# A minibinder against a YdhG-like domain-containing protein

The target, a YdhG-like domain-containing protein: MSEKPTSIDDYLAPLAPEVRAELERIRALVTGLVPEVEESISYGMPTLSYRGRALVYFTASKKHMSFYPSSWAIEELGDRLADYPTTQHAIRFTLENPLPDDLIEDLVRAHRRDIDADRR

The starting binder: PSEEMKRLKKIFEILFRKARRVVSNKGGEGEEELTFIDLLKEQMEEEPTPEQAKELIQKLIEIIKNN

The predicted pose of the binder on its target:
């Protein structure tokens, strides 16, 4: 078996079916919202990139999943993240307390807006 | 947790703080490295083996050396 996945599909394949489905939901939401994203694995994480920058990362661990929409998006939408353990860069969520679609989309919009504005 | 793992967690914590500090001095250009540093902390919280913990520590050392 590969020591590291080389694609998002390879990353997701060994996950428990319900965890895989949850990360596929997030993958689909982001690609639907920003069709020009490019998929990759960066730092061992599923990565969706926009205009050459990492728009989001997402991961699964033993006890939770994490969504990385940028420190800027987390700061902007912090008042809506009270129910989720959050660091400067990561939002933790679970199957029992998932990130709702509209919150994911607004986080993505916030980061896309910053990428579009920040050429320097 | 073993005494070895307690020592590795202490070493990790010291290097984690240093790596974040060094990368944060780069401003917005360090965002992806800071994200990776947060991932390494998550992996350390997932009760790694001593060998895995040493790998996480080595990754922090590499970040510090490259910045």
């Amino acid at each position: 078996m590969s020591e590291k996945p080389t694609s998002i599909d390879d990353y997701l394949a060994p996950l428990a079916p319900e965890v895989r489905a949850e990360l596929e939901r997030i993958r689909a939401l982001v690609t639907g919202l920003v069709p020009e994203v490019e998929e990759s694995i960066s730092y061992g994480m599923p990565t969706l990139s926009y205009r050459g920058r990492a728009l989001v990362y997402f991961t699964a661990s033993k006890k939770h999943m994490s969504f990385y929409p940028s420190s800027w998006a987390i700061e902007e939408l912090g008042d809506r993240l009270a129910d989720y353990p959050t660091t400067q860069h990561a939002i933790r969520f679970t199957l029992e307390n998932p990130l709702p679609d509209d919150l994911i989309e607004d986080l993505v919009r916030a980061h896309r807006r910053d990428i579009d504005a920040d050429r320097r | 947790p073993s005494e070895e793992m307690k020592r590795l967690k202490k070493i990790f914590e010291i290097l984690f703080r240093k790596a974040r500090r060094v990368v944060s001095n780069k401003g917005g250009e360090g965002e992806e490295e800071l994200t990776f540093i947060d991932l390494l902390k998550e992996q350390m919280e997932e009760e790694p083996t001593p060998e895995q913990a040493k790998e996480l520590i080595q990754k922090l050392i590499e970040i510090i050396k490259n910045n």

Every structure and outcome here comes from prediction, and none from measurement.

## Helix 2 and the loop that follows

The first mutant combines E32L and E45I in the binder's second helix. E32 lies against target Y43 and A54 and hydrogen-bonds to the A54 backbone, while E45 forms a salt bridge with target R92. The predicted verdict is that binding worsens. No reliable pose emerges, so lost polar contacts are only a plausible cause, and neither change can be singled out.

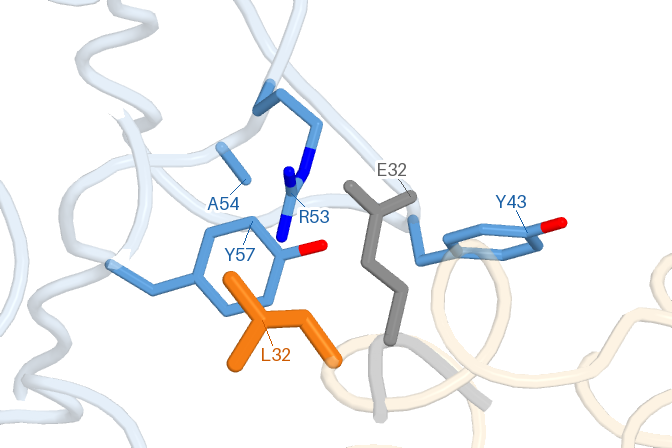
E32L, with the old side chain gray, the new one orange, and target Y43, R53, A54 and Y57 blue. Dashes in these pictures mark polar contacts in a single prediction; some don't hold up in repeat predictions, and the text doesn't count them.

Next, E32L is paired with E46N. Binder E46, in the loop after the helix, rests on target S61 and K62, hydrogen-bonding to S61 and the K62 backbone. Together these changes greatly weaken predicted binding. Again the binder cannot be placed with confidence. The shared E32L is a suspect, but it is not tested alone.

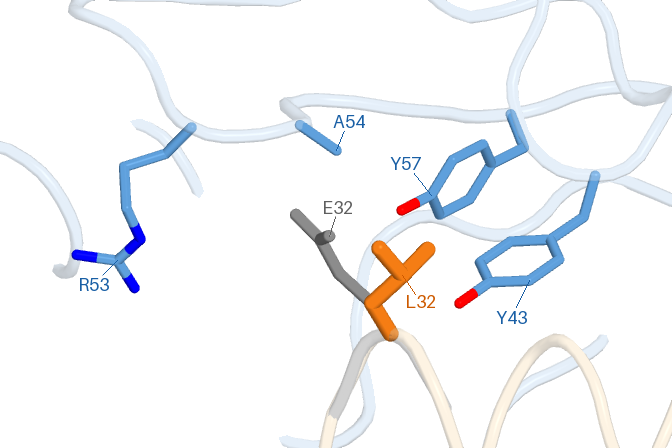
E32L beside target Y43, R53, A54 and Y57.

## The middle and start of helix 2

L39Y replaces a binder leucine whose partner is target M45. Predicted affinity shows a large improvement over the start, and this mutant becomes the working design. The tyrosine keeps M45 and reaches target T59 and Y68, so its ring probably covers surface that leucine leaves open. Elsewhere, binder D38 gains a hydrogen bond to the target H89 backbone, and binder E46 loses its bond to target S61.

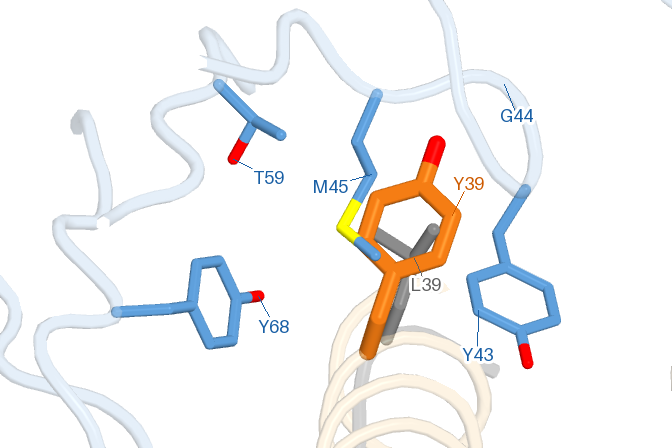
L39Y among target Y43, G44, M45, T59 and Y68.

E31L changes a binder glutamate that sits against target S70 and W72 and hydrogen-bonds to H89 and to the side chain and backbone of S71. Modelled affinity is compromised. Leucine retains only the W72 contact, and binder D38 also loses a bond to H89. This site apparently needs a hydrogen-bond acceptor, which a hydrocarbon cannot supply.

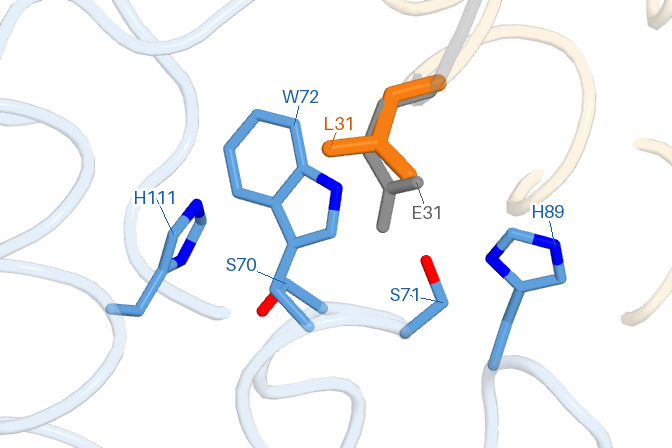
E31L with target S70, S71, W72, H89 and H111.

With E32F, a ring replaces the binder glutamate that, in the working design, touches target A54 and bonds to its backbone. This mutant is expected to lose a great deal of affinity. Phenylalanine settles against target Y43 and Y57, but aromatic packing seems a poor exchange for the backbone hydrogen bond.

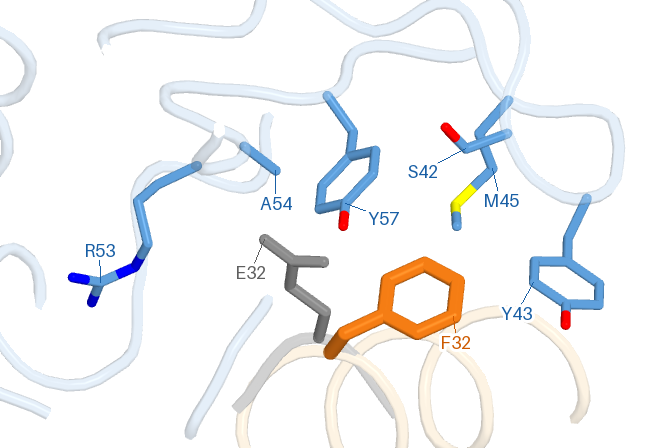
E32F amid target S42, Y43, M45, R53, A54 and Y57.

L34F enlarges the binder leucine that leans on target H89. The computed verdict is much worse binding. Phenylalanine touches the same histidine, so the contacts do not explain the drop.

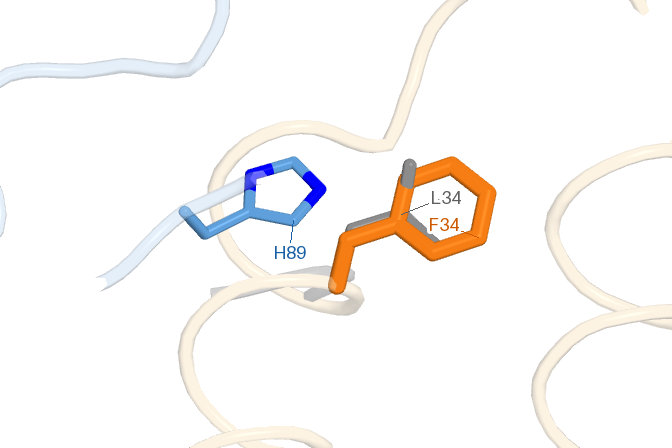
L34F next to target H89.

E31D shortens the binder acid that meets target S70, S71, W72 and H89. The change weakens predicted binding. Aspartate keeps the hydrogen bonds and the W72 contact but no longer lies against S70. Taken with E31L, this suggests that glutamate's reach matters along with its carboxylate.

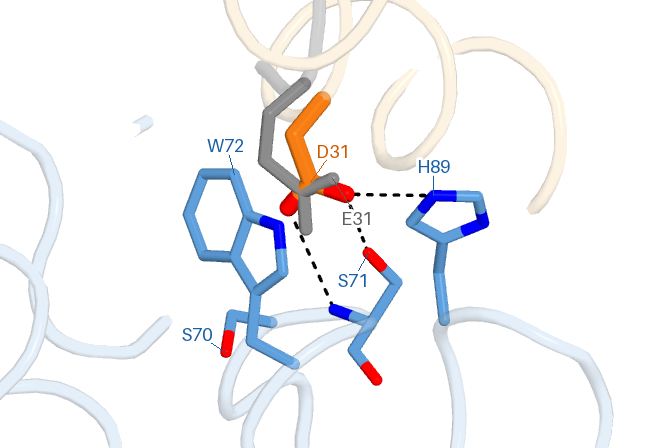
E31D with target S70, S71, W72 and H89.

## The binder's loop and the face toward target Y43

E32V and E46Y come together, replacing the binder glutamates that bond to the target backbone at A54 and K62, respectively. Predicted affinity declines steeply from the working design. Valine touches target Y43, and tyrosine stays against S61 and K62, but neither keeps its predecessor's hydrogen bonding. Either loss, or both, could be responsible.

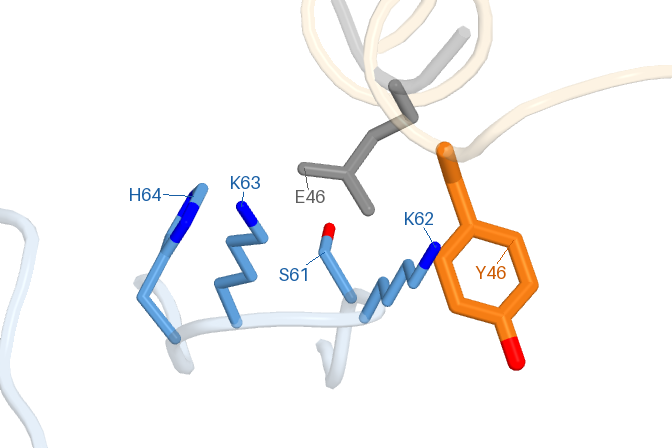
E46Y beside target S61, K62, K63 and H64.

E46D trims a methylene from the binder residue that rests on target S61 and K62 and shares backbone hydrogen bonds with K62. Modelled affinity is improved, and E46D joins L39Y in the working design. Aspartate preserves those contacts, while neighbouring binder E47 gains a backbone hydrogen bond to target K62 and a salt bridge with K63. Binder K59 also no longer sits near the like charge of target K4, but that happens with E32F and E31D too, so a better-seated loop is the likelier reason.

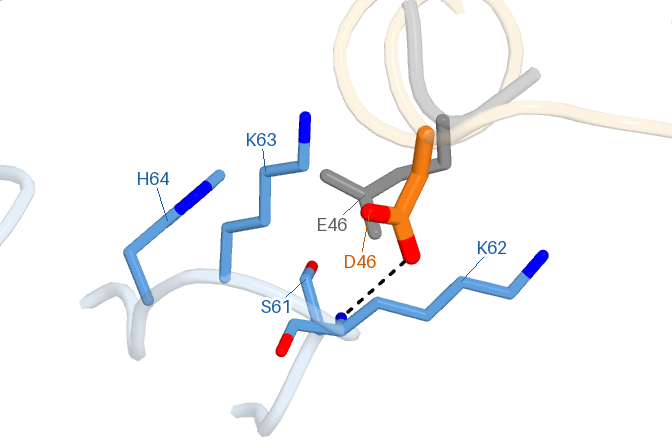
E46D beside target S61, K62, K63 and H64.

E47D shortens that neighbour, the binder glutamate now engaging target K62 and K63. The mutant is expected to keep roughly the affinity of the working design, and is not carried forward. The backbone bond to K62 survives while the salt bridge goes, suggesting that the bridge itself contributes little.

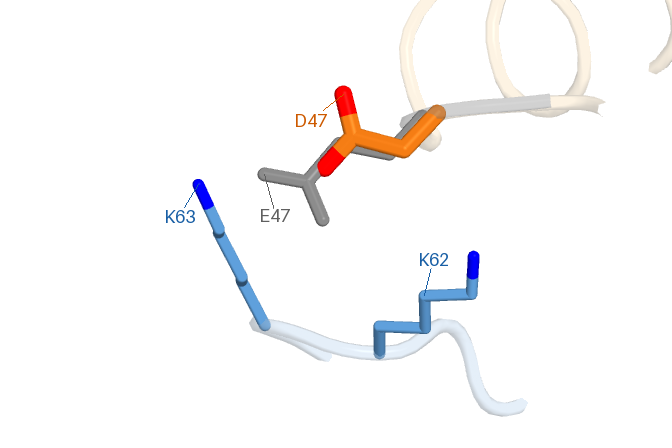
E47D with target K62 and K63.

Back on helix 2, F36T swaps the binder ring lying against target Y43 for a small, branched side chain. By prediction, binding worsens. Threonine still touches Y43, but probably covers less of it, and it is generally less comfortable in a helix.

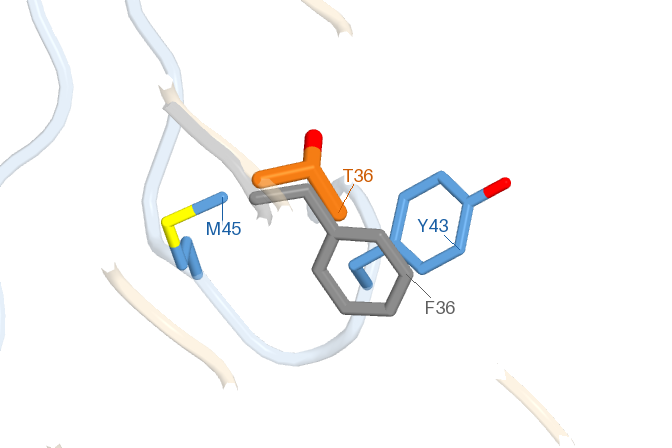
F36T near target Y43 and M45.

D46S removes the charge from the binder loop residue seated on target S61 and K62. This sharply weakens computed binding. The binder adopts a different pose, in which serine finds no consistent partner. An acid beside the target's lysine-bearing loop may help hold the whole arrangement in place.

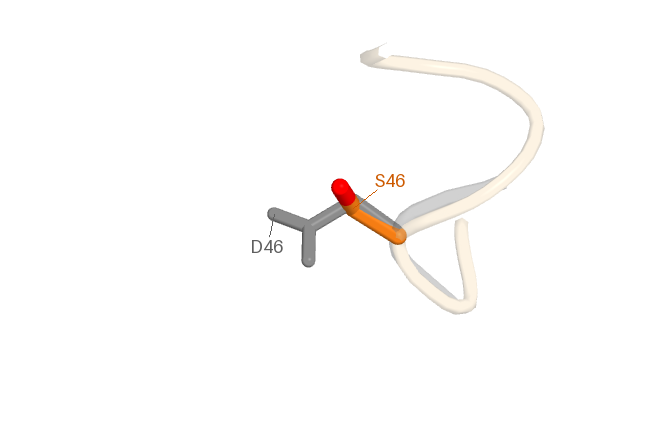
D46S, with the old binder laid onto the new pose and no target residue near enough to draw.

## The central face of helix 2

F36Y and D38E are made together. Binder F36 contacts target Y43, while D38 rests on target H89 and hydrogen-bonds to T87 and to the side chain and backbone of H89. Predicted affinity improves over the working design, and both changes are kept. Each new residue has the same partners as before, so the contacts neither explain the gain nor assign it to one change.

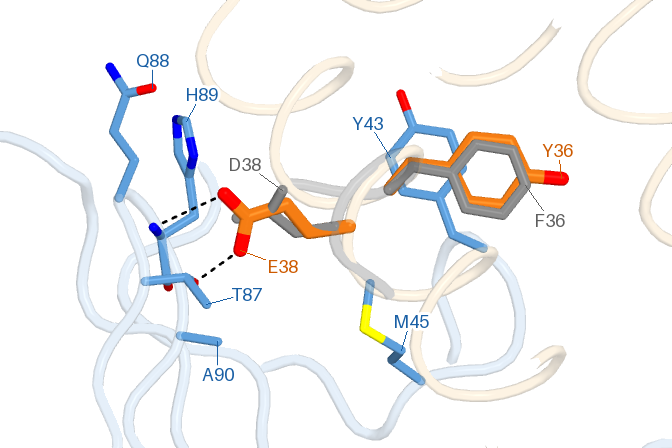
D38E and F36Y with target Y43, M45, T87, Q88, H89 and A90.

Y39T takes away the binder ring spanning target M45, T59 and Y68. This mutant is predicted to lose affinity. Threonine keeps M45 and Y68 but misses T59, and binder E42 no longer packs against target H64. As with leucine here, a smaller side chain seems to leave the site underfilled.

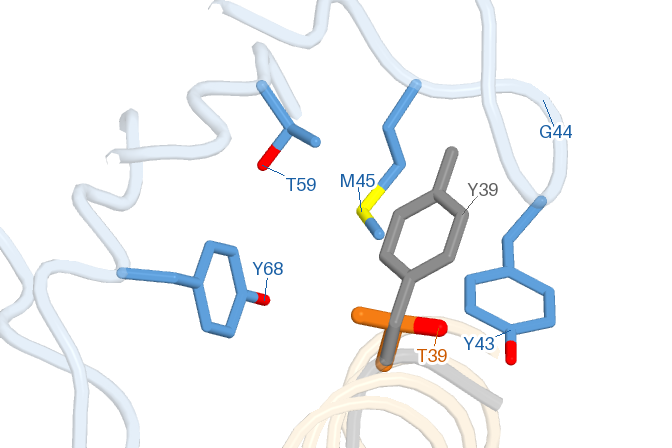
Y39T among target Y43, G44, M45, T59 and Y68.

T35I and E38Q change the binder threonine lying on target Y57 and Y68 and the glutamate bonded to target T87 and H89. Modelled affinity is essentially unaltered, and the working design stands. Isoleucine adds a contact with H89, while glutamine gives up the hydrogen bonds and rests against Y68 and T87. Added packing may offset lost bonding, though the pair cannot establish that.

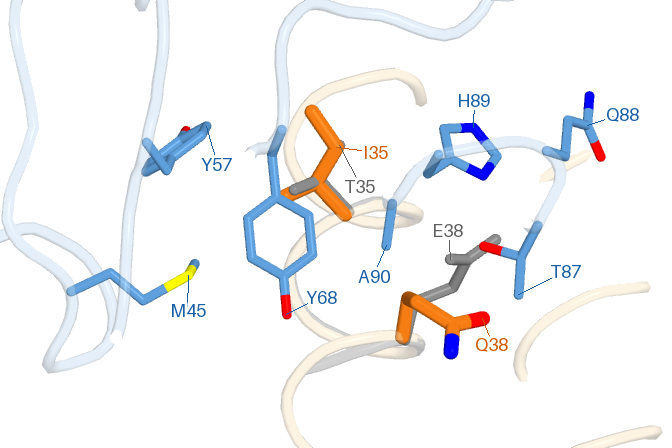
E38Q and T35I with target M45, Y57, Y68, T87, Q88, H89 and A90.

Y36F removes the hydroxyl from the binder ring on target Y43. The predicted verdict is steady binding, and the working design keeps tyrosine. Phenylalanine makes the same contact. Because this undoes half of the earlier pair at no evident cost, D38E is the likely source of that pair's gain.

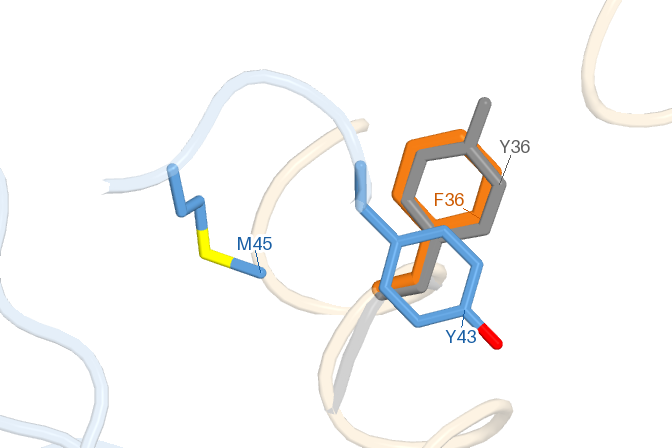
Y36F near target Y43 and M45.

E42D shortens a binder glutamate that lies against target H64, hydrogen-bonds to H64, S66 and Y68, and forms a salt bridge with R92. Computed affinity shows no real departure from the working design, so glutamate stays. Aspartate keeps the salt bridge and the H64 bond, and trades S66 and Y68 for S61. This polar patch seems able to accommodate either acid.

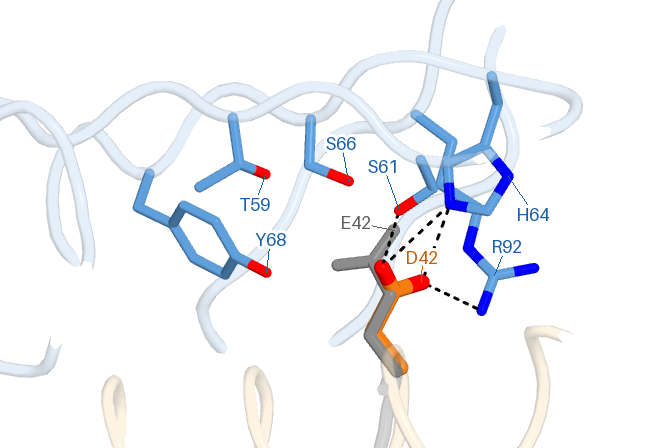
E42D amid target T59, S61, H64, S66, Y68 and R92.

## The whole interface

The best design carries F36Y, D38E, L39Y and E46D. It is predicted to bind far better than the start, and its interface is modelled with confidence.

Its sequence: PSEEMKRLKKIFEILFRKARRVVSNKGGEGEEELTYIEYLKEQMEDEPTPEQAKELIQKLIEIIKNN

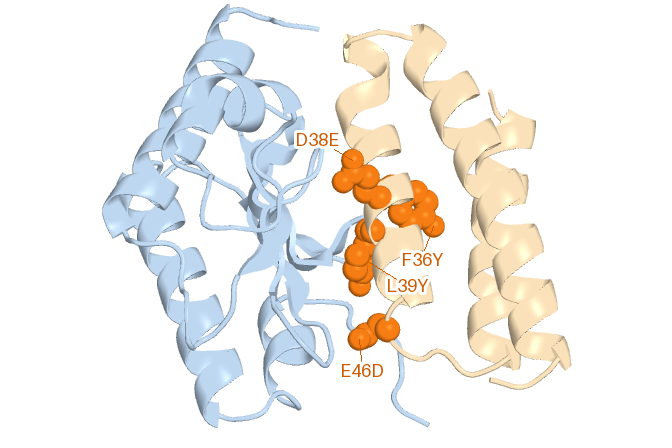
The final complex, with the target pale blue, the binder pale orange, and side chains that differ from the start as orange spheres.

Against this target, the predictions favor a helix with an aromatic centre, flanked by acids and followed by an acidic loop. Binder position 39 does best with tyrosine spanning target M45, T59 and Y68, and position 36 with either phenylalanine or tyrosine against target Y43. Position 34 prefers leucine to phenylalanine.

The length of each acid often matters. The predictions favor glutamate at binder position 31 for target S70 through W72, at 32 for the A54 backbone, and probably at 38 for T87 and H89. Position 46 prefers aspartate against target S61 and K62, while 42 and 47 accept either acid.

The changes to avoid, on these predictions, are hydrophobic residues at binder positions 31 and 32, threonine in place of the rings at 36 and 39, and serine in place of the acid at 46.